Changing a nanobody's interface with the metallopeptidase ImmA

The starting design was a 126-residue nanobody that sat against a largely helical face of ImmA, a metallopeptidase from Bacillota. All structures here were predicted, and every shift in binding was a model's assessment of those structures rather than a measurement.

Target sequence: MVKLSILTISDIVDSIKKSYDVRNLKELCRDLSIILMYSGMGKTENACKGFFLTHSKIKTITINTDLPELIQNIVLAHELGHAILHKNATSHLFHEFQLFDEVSTLEYEANIFAAEMLLDDDVVLEYLNENYSFFQVASKLNVPVELLDFKFKILKQKGYKLISPINTKNTFLKRDLGGDYYE

Starting nanobody: EVQLVESGGGLVQPGGSLRLSCAASGRTDSIDTMAWFRQAPGQEREFVAGIRLDISLILYADSVRGRFTNSRDNSKNTLYLQMNSLRAEDTAVYYCAASLEGVVLLYKKASFYDYWGQGTLVTVSS

Structure prediction before any mutation:
């Protein structure tokens, strides 16, 4: 399986941002003919947060409405990453089975996509130039520290000298074994 | 297994318009991404516009965004490139390309595409 580099994912996201209005991801789904569905799927630590599915050539993203709206939007960006980057990946495999080597790589790429889609380089860098800490920047941007950690990976690959105080697992939006995220 | 045939090239004045067509035949159900590339004399093939067929994702090179429109006729397996406000630097042989199903989207890379048409010449001249 070919792995996507961070810079390749960033270039794809940049091209999308130049051709589409990405401020409202629900409208982006509509523009891309992706059916967006919302359904309660539980609040437990093992509950499914969302998934992307292709059935009979129909592309569907389902988002768990039991999550806070902020988290729903981040999960939507993540599932768009699967829809755009992972052309023939069957999302139900990620929901039912977690094969660490391959699933972890695909989840990493979708997390990079989500971070690049939702967080602008210039906005993050401006906060850092104002001497805000990593955690203060995450608070200012109103995003989980995990998403900002993935954004830092992107900025480092672009040549910025940054240090993240955390090491986020690739499966933080798809964890089935419980974790330390909300709910 | 996939054949691509371009048409619609020709001579046009600056500021004019042309519409290119790419008819696909053969194993068209396996096509995931289609694109237009162009090649001016002495230059490498350059990505112009692309479309992911399953999610209607349409992407453009910066040099053509706003002037060119990439579209598809669902009933005819035909990709169109409407070229407006043509400039002398748009003069090139235009190629239609198709990529079969794959995991990774590398839409700007010529090596990503498995099938190519013979090309159609567009000349923009005063």
């Amino acid at each position: 399986m070919v792995k996507l580099s961070i810079l390749t994912i960033s270039d794809i996201v940049d091209s999308i941002k130049k051709s589409y209005d990405v401020r409202n991801l629900k409208e982006l789904c509509r523009d891309l003919s992706i059916i967006l569905m919302y359904s309660g799927m539980g609040k437990t630590e093992n509950a499914c947060k969302g998934f992307f599915l292709t059935h009979s050539k129909i592309k569907t993203i389902t988002i768990n409405t039991d999550l806070p709206e902020l988290i729903q939007n981040i999960v939507l960006a993540h599932e768009l990453g699967h829809a755009i980057l992972h052309k023939n990946a069957t999302s139900h495999l990620f929901h039912e089975f977690q094969l660490f080597d391959e699933v972890s790589t695909l989840e990493y790429e979708a997390n990079i996509f989500a971070a690049e889609m939702l967080l602008d380089d210039d906005v993050v860098l401006e906060y850092l130039n104002e001497n805000y800490s990593f955690f203060q920047v995450a608070s200012k941007l109103n995003v989980p520290v995990e998403l900002l950690d993935f954004k830092f990976k992107i900025l480092k690959q672009k040549g910025y000298k940054l240090i993240s105080p955390i090491n986020t697992k690739n499966t933080f939006l798809k964890r089935d074994l419980g974790g330390d995220y909300y709910e | 297994e996939v054949q691509l045939v371009e048409s619609g090239g020709g001579l046009v004045q600056p500021g004019g318009s042309l519409r290119l067509s790419c008819a696909a035949s053969g194993r068209t159900d396996s096509i995931d991404t289609m694109a237009w590339f162009r090649q001016a004399p002495g230059q490498e093939r350059e990505f112009v516009a692309g479309i992911r067929l399953d999610i209607s994702l349409i992407l453009y090179a910066d040099s053509v965004r706003g002037r060119f429109t990439n579209s598809r006729d669902n009933s005819k397996n035909t990709l169109y490139l409407q070229m407006n406000s043509l400039r002398a630097e748009d003069t090139a042989v235009y190629y239609c390309a198709a990529s079969l199903e794959g995991v990774v989207l590398l839409y700007k890379k010529a090596s990503f595409y498995d099938y190519w048409g013979q090309g159609t010449l567009v000349t923009v001249s005063s």

Numbering runs sequentially along each chain, without an antibody scheme, and every change was made in the nanobody. Its CDR2 loop supplied much of the interface. I55, L57 and L59 lay across target S15, I16, Y20, L32 and I34, the backbones of S56 and I58 hydrogen-bonded to target Y20, and R52 reached target A83, I84 and K87. From CDR3, V104 rested on target L4 and Y107 hydrogen-bonded to target S15. Salt bridges joined binder D32, D54, D62 and K108 to target K87, K59, K18 and D11, respectively. This design was the initial reference, meaning the best so far, from which each new design was made and against which it was judged.

The first design combined I55Y and V104I. I55 had nestled against target L32, I34 and K59, and V104 against target L4. Predicted affinity decreased sharply. The nanobody could not be placed with confidence, so its new contacts were unknown. Tyrosine may have been too bulky for the isoleucine's site, although the two changes were not separated.

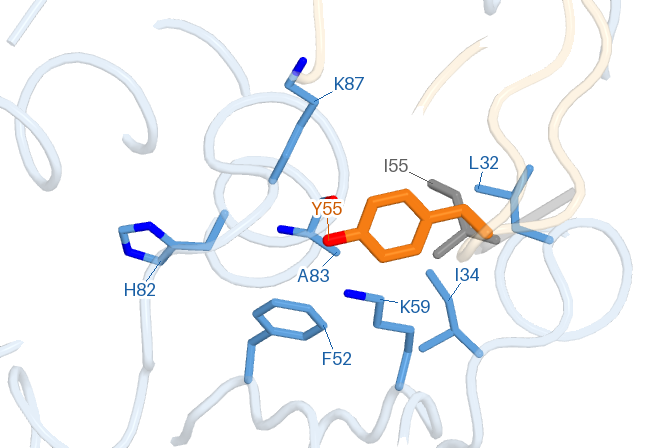
I55Y laid onto the reference pose, with the old side chain gray, the new one orange, and target residues including L32, I34 and K59 blue. Throughout, dashed lines are the polar contacts of just the one model drawn; the text goes by what most predictions agree on, which may be fewer bonds.

E101D shortened a CDR3 side chain that had touched and hydrogen-bonded to target N88. Predicted affinity stayed about the same. The aspartate only grazed target K87, and binder Y107 lost its bond to target S15, suggesting that neither hydrogen bond was worth much.

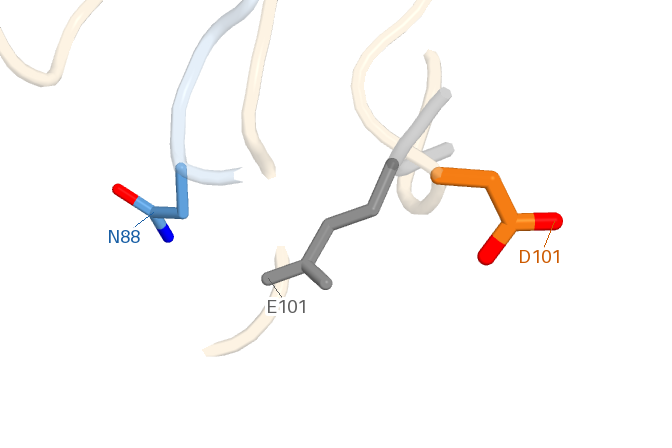
E101D beside target N88.

L105D put a charge in place of a leucine that had brushed target I12, I84 and L85. There was no appreciable shift in predicted affinity. The aspartate settled against target T8, while binder Y107 and K108 lost their links to target S15 and D11. Those links appeared dispensable here.

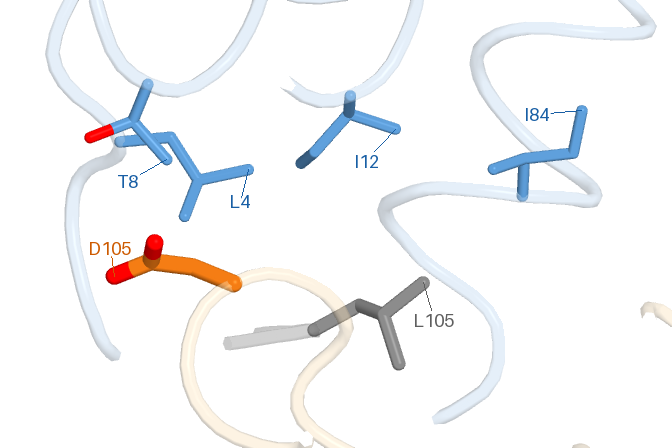
L105D among target L4, T8, I12 and I84.

The next design paired T33A, at a CDR1 position without steady target contact, with L106H, where the leucine had lightly touched target T8. Predicted affinity increased, and this became the reference. A33 still had no steady partner, and H106 only skimmed target V2 and L4. The contacts did not explain the gain or show which change produced it.

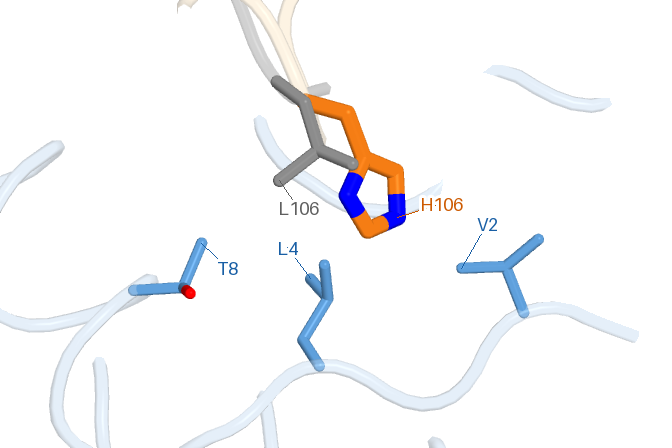
L106H near target V2, L4 and T8.

L57Y and L105Y enlarged two leucines. L57 had lain against target Y20 and L32, while L105, in the new reference, had rested on target L4 and L85. A large decrease in predicted affinity followed, and no reliable pose emerged. Crowding at position 57 was a plausible cause, but either tyrosine could have contributed.

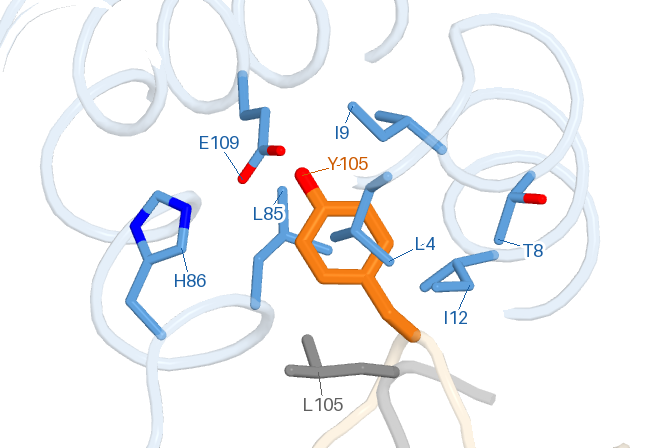
L105Y laid onto the reference pose, with target residues including L4, I12 and L85.

D32W was then combined with I55Y. D32 had formed a salt bridge with target K87, and I55 had contacted target L32, I34, K59 and I84. Predicted affinity decreased steeply, leaving the binding arrangement uncertain. A second poor result with I55Y supported the idea of limited room there, though trading a salt bridge for a bulky tryptophan could also have been costly.

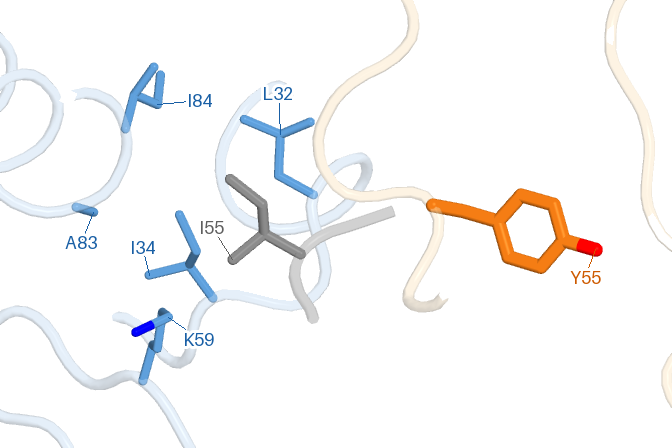
I55Y laid onto the reference pose among target L32, I34, K59, A83 and I84.

I58D and K108N altered an isoleucine whose backbone had bonded to target Y20 and a lysine that had paired with target D11. The design showed a large decrease in predicted affinity, with no trustworthy pose to inspect. Adding a negative charge while removing a positive one may have suited this surface poorly.

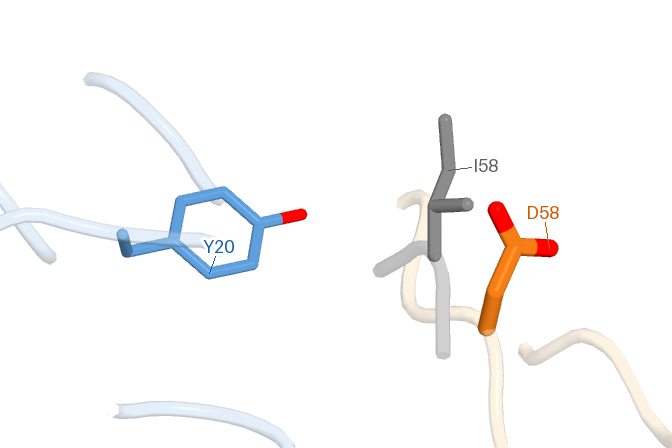
I58D beside target Y20.

Y107K replaced a tyrosine that had hydrogen-bonded to target D11 and S15 and leaned on target I12. Predicted affinity decreased. The lysine found no steady partner, binder L105 left target L4 and L85, and binder K108 lost its salt bridge, although binder R52 gained contact with target I84. The ring had probably helped seat CDR3 on the hydrophobic surface, a job poorly suited to a flexible, charged chain.

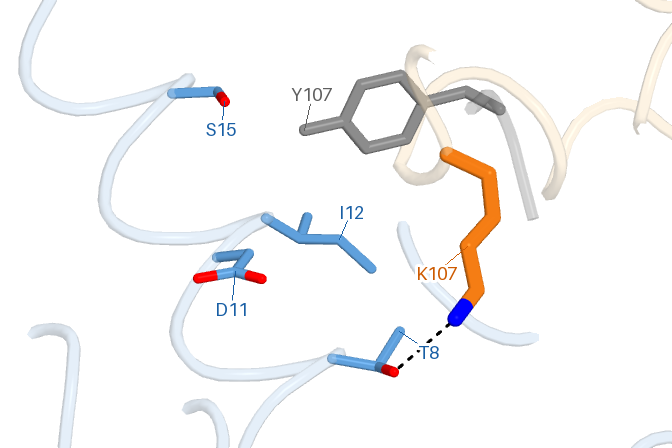
Y107K with target T8, D11, I12 and S15.

Another design joined I58D to K108R, again at the positions linked to target Y20 and D11. The result was a decrease in predicted affinity. Yet D58 kept its backbone bond, and R108 kept the salt bridge and added a hydrogen bond to target S15. Elsewhere, binder S56 and L105 gained contacts, while binder D32 no longer rested on target K87. These contacts did not readily explain the loss, though I58D had now appeared in two poorer designs.

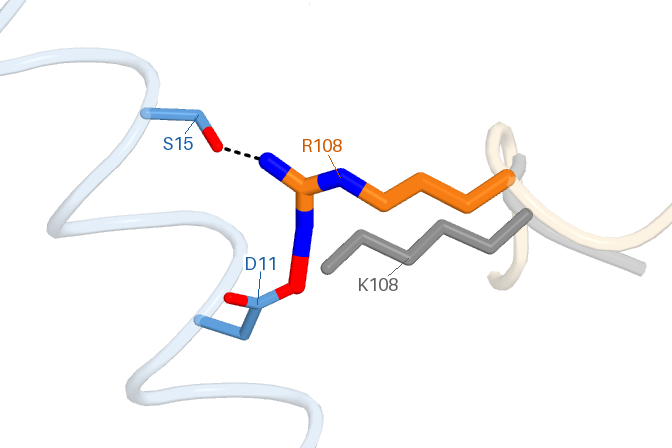
K108R beside target D11 and S15.

V104D introduced an acid where valine had made glancing contact with target I12 and I84. This decreased predicted affinity. The aspartate only brushed target M1, V2, L85 and K87, while binder L105 lost target L4 and binder Y107 lost its bond to target S15. A carboxylate is costly to strip of water, so it probably disfavored this nonpolar patch and shifted the loop.

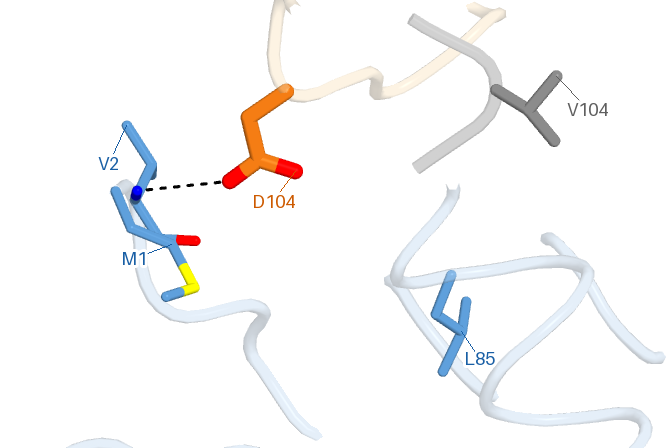
V104D near target M1, V2 and L85, with the reference nanobody laid onto the new pose.

R52F came together with L105Y. R52 had hydrogen-bonded to the backbone of target A83 and I84 and lain against target K87, and L105 had covered target L4 and L85. Predicted affinity was essentially unchanged. F52 had no steady contact, and Y105 retained target L4. The backbone of binder G102 gained a bond to target K87, but binder D32, I55 and Y107 each lost some packing. The changes could have been neutral or offset each other. That L105Y was tolerated here pointed toward L57Y as the problem in their earlier pairing.

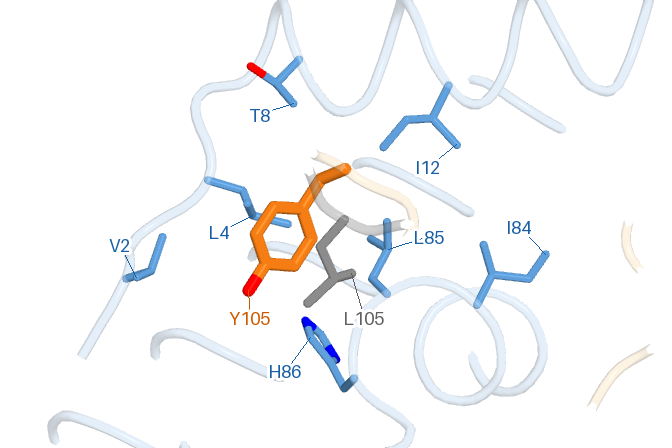
L105Y with target residues including L4, I12, I84 and L85.

H106Y and Y107R changed neighboring residues. H106 had skimmed target V2 and L4, while Y107 had engaged target D11, I12 and S15. Predicted affinity held roughly level. Y106 now pressed against target I12 and I84 and bonded to the latter's backbone, whereas R107 just reached target L4, and binder D32 and L105 lost packing. The new tyrosine may have compensated for the old one, which would explain the contrast with Y107K.

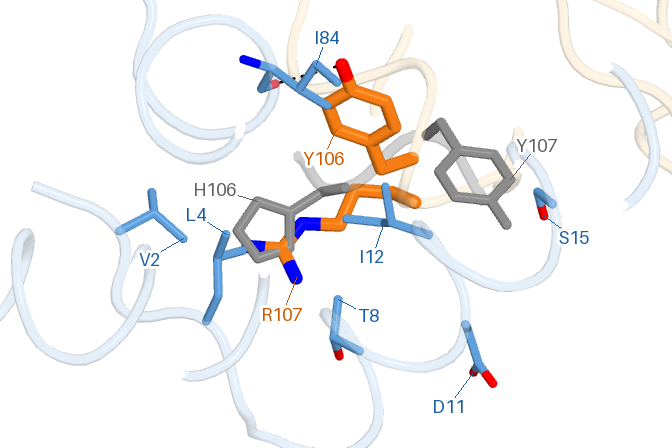
H106Y and Y107R with target residues including L4, D11, I12, S15 and I84.

V103Y and L105P replaced a valine with no steady contact and the leucine lying on target L4 and L85. An increase in predicted affinity made this the reference, with T33A and L106H still in place. Y103 met target L4, P105 met target L4 and I12, and binder V104 settled onto target I12. Binder I55 and Y107 gave up some contacts. Proline restricts the backbone and may have shaped CDR3 to fit this hydrophobic patch, but its share could not be separated from the tyrosine's.

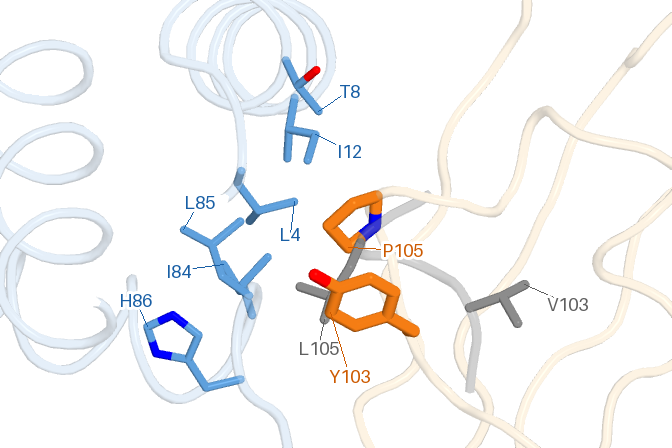
V103Y and L105P with target residues including L4, I12, I84 and L85.

L59N was paired with G102Y. L59 had rested on target S15, and G102 had grazed target K87. Predicted affinity decreased greatly. N59 hydrogen-bonded to target S15 and binder S56 to target S33, but Y102 still hardly touched target K87. Meanwhile, binder V104 lost target I84 and binder P105 lost target I12. New polar bonds apparently did not repay the lost nonpolar packing, whichever change was responsible.

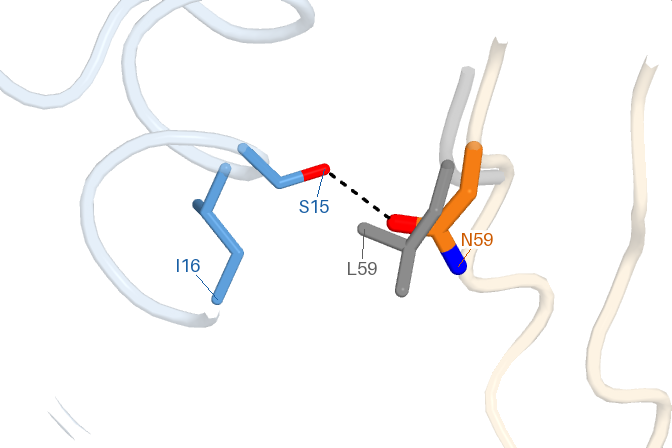
L59N beside target S15 and I16.

L57Y and I58W placed adjacent aromatic rings in CDR2. L57 had fitted against target Y20, L32 and I84, and the I58 backbone had bonded to target Y20. Predicted affinity underwent a large decrease, and no dependable pose was found. Both designs containing L57Y had ended this way, suggesting that the leucine's site could not take a larger, more polar side chain, though that change was never tested alone.

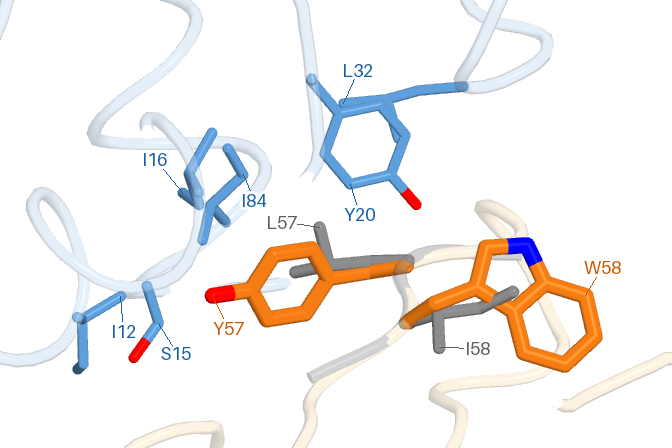
L57Y and I58W laid onto the reference pose, with target residues including Y20, L32 and I84.

R52F was next made by itself, removing the arginine that had bonded to the backbone of target A83 and I84 and touched target K87. Predicted affinity increased, and the design became the reference. F52 made no steady target contact, so the benefit seemed indirect. Binder S56 gained packing against target L32 and a hydrogen bond to target S33, while binder I55 lost target L32. Removing a positive charge near target K59 and K87 may have eased repulsion. In the earlier R52F design, L105Y or the different CDR3 could have masked that benefit.

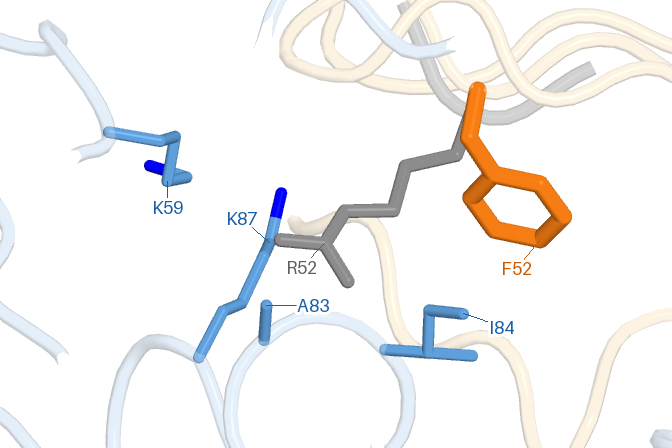
R52F near target K59, A83, I84 and K87.

Y103M and V104L changed a tyrosine that by now only brushed target L4 and L85 and a valine seated on target I12 and I84. Predicted affinity decreased. M103 had no steady contact, L104 kept the valine's partners, and binder S56 lost its backbone bond to target Y20. Losing the ring may have mattered, or the longer leucine may have nudged the nanobody out of position.

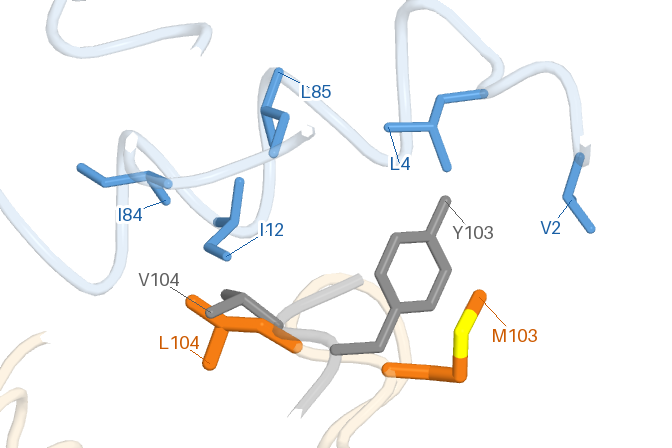
Y103M and V104L among target V2, L4, I12, I84 and L85.

I58H replaced the isoleucine whose backbone had bonded to target Y20. Predicted affinity hardly moved, and the reference stood. H58 kept that bond, as a backbone contact can when the side chain changes, although binder S56 lost its contacts with target L32 and S33.

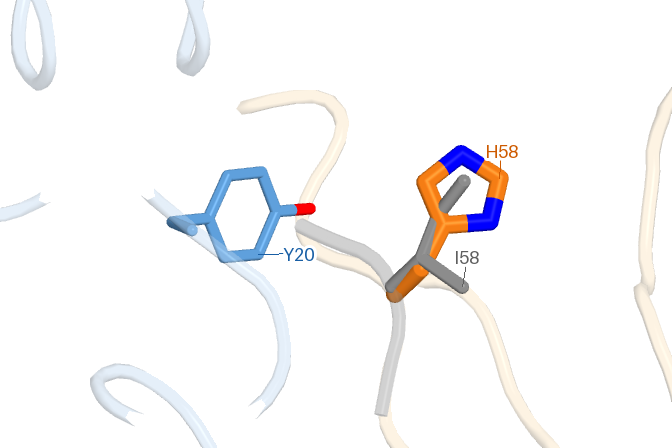
I58H beside target Y20.

The best design overall carried T33A, R52F, V103Y, L105P and L106H. It had a confidently modelled interface and a large increase in predicted affinity over the start.

Final nanobody: EVQLVESGGGLVQPGGSLRLSCAASGRTDSIDAMAWFRQAPGQEREFVAGIFLDISLILYADSVRGRFTNSRDNSKNTLYLQMNSLRAEDTAVYYCAASLEGYVPHYKKASFYDYWGQGTLVTVSS

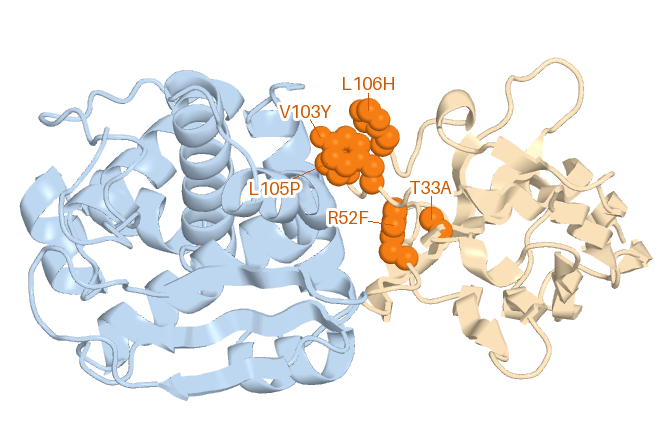
The whole final complex, with the target pale blue, the nanobody pale orange, and side chains that differ from the start as orange spheres.

The predictions favored a binder that covered two hydrophobic areas with modestly sized side chains. In CDR2, I55 lay against target K59 and I84, and L57 against target Y20 and L32, supported by backbone bonds from S56 and I58 to target Y20 and by L59 on target S15. In CDR3, V104 and P105 covered target L4, I12, I84 and L85. A tyrosine at binder position 107, or possibly 106, seemed to support that loop, and Y103 was favored in combination with P105.

Around these areas, the best design kept acidic D32, D54 and D62 facing target K87, K59 and K18, with uncharged phenylalanine in place of arginine at binder position 52. The clearest changes to avoid were V104D and Y107K, each of which decreased predicted affinity alone. Paired changes also cautioned against tyrosine at binder positions 55 and 57, aspartate at 58, L59N with G102Y, and Y103M with V104L. Overall, the predictions favored snug nonpolar packing and compatible charges over additional hydrogen bonds.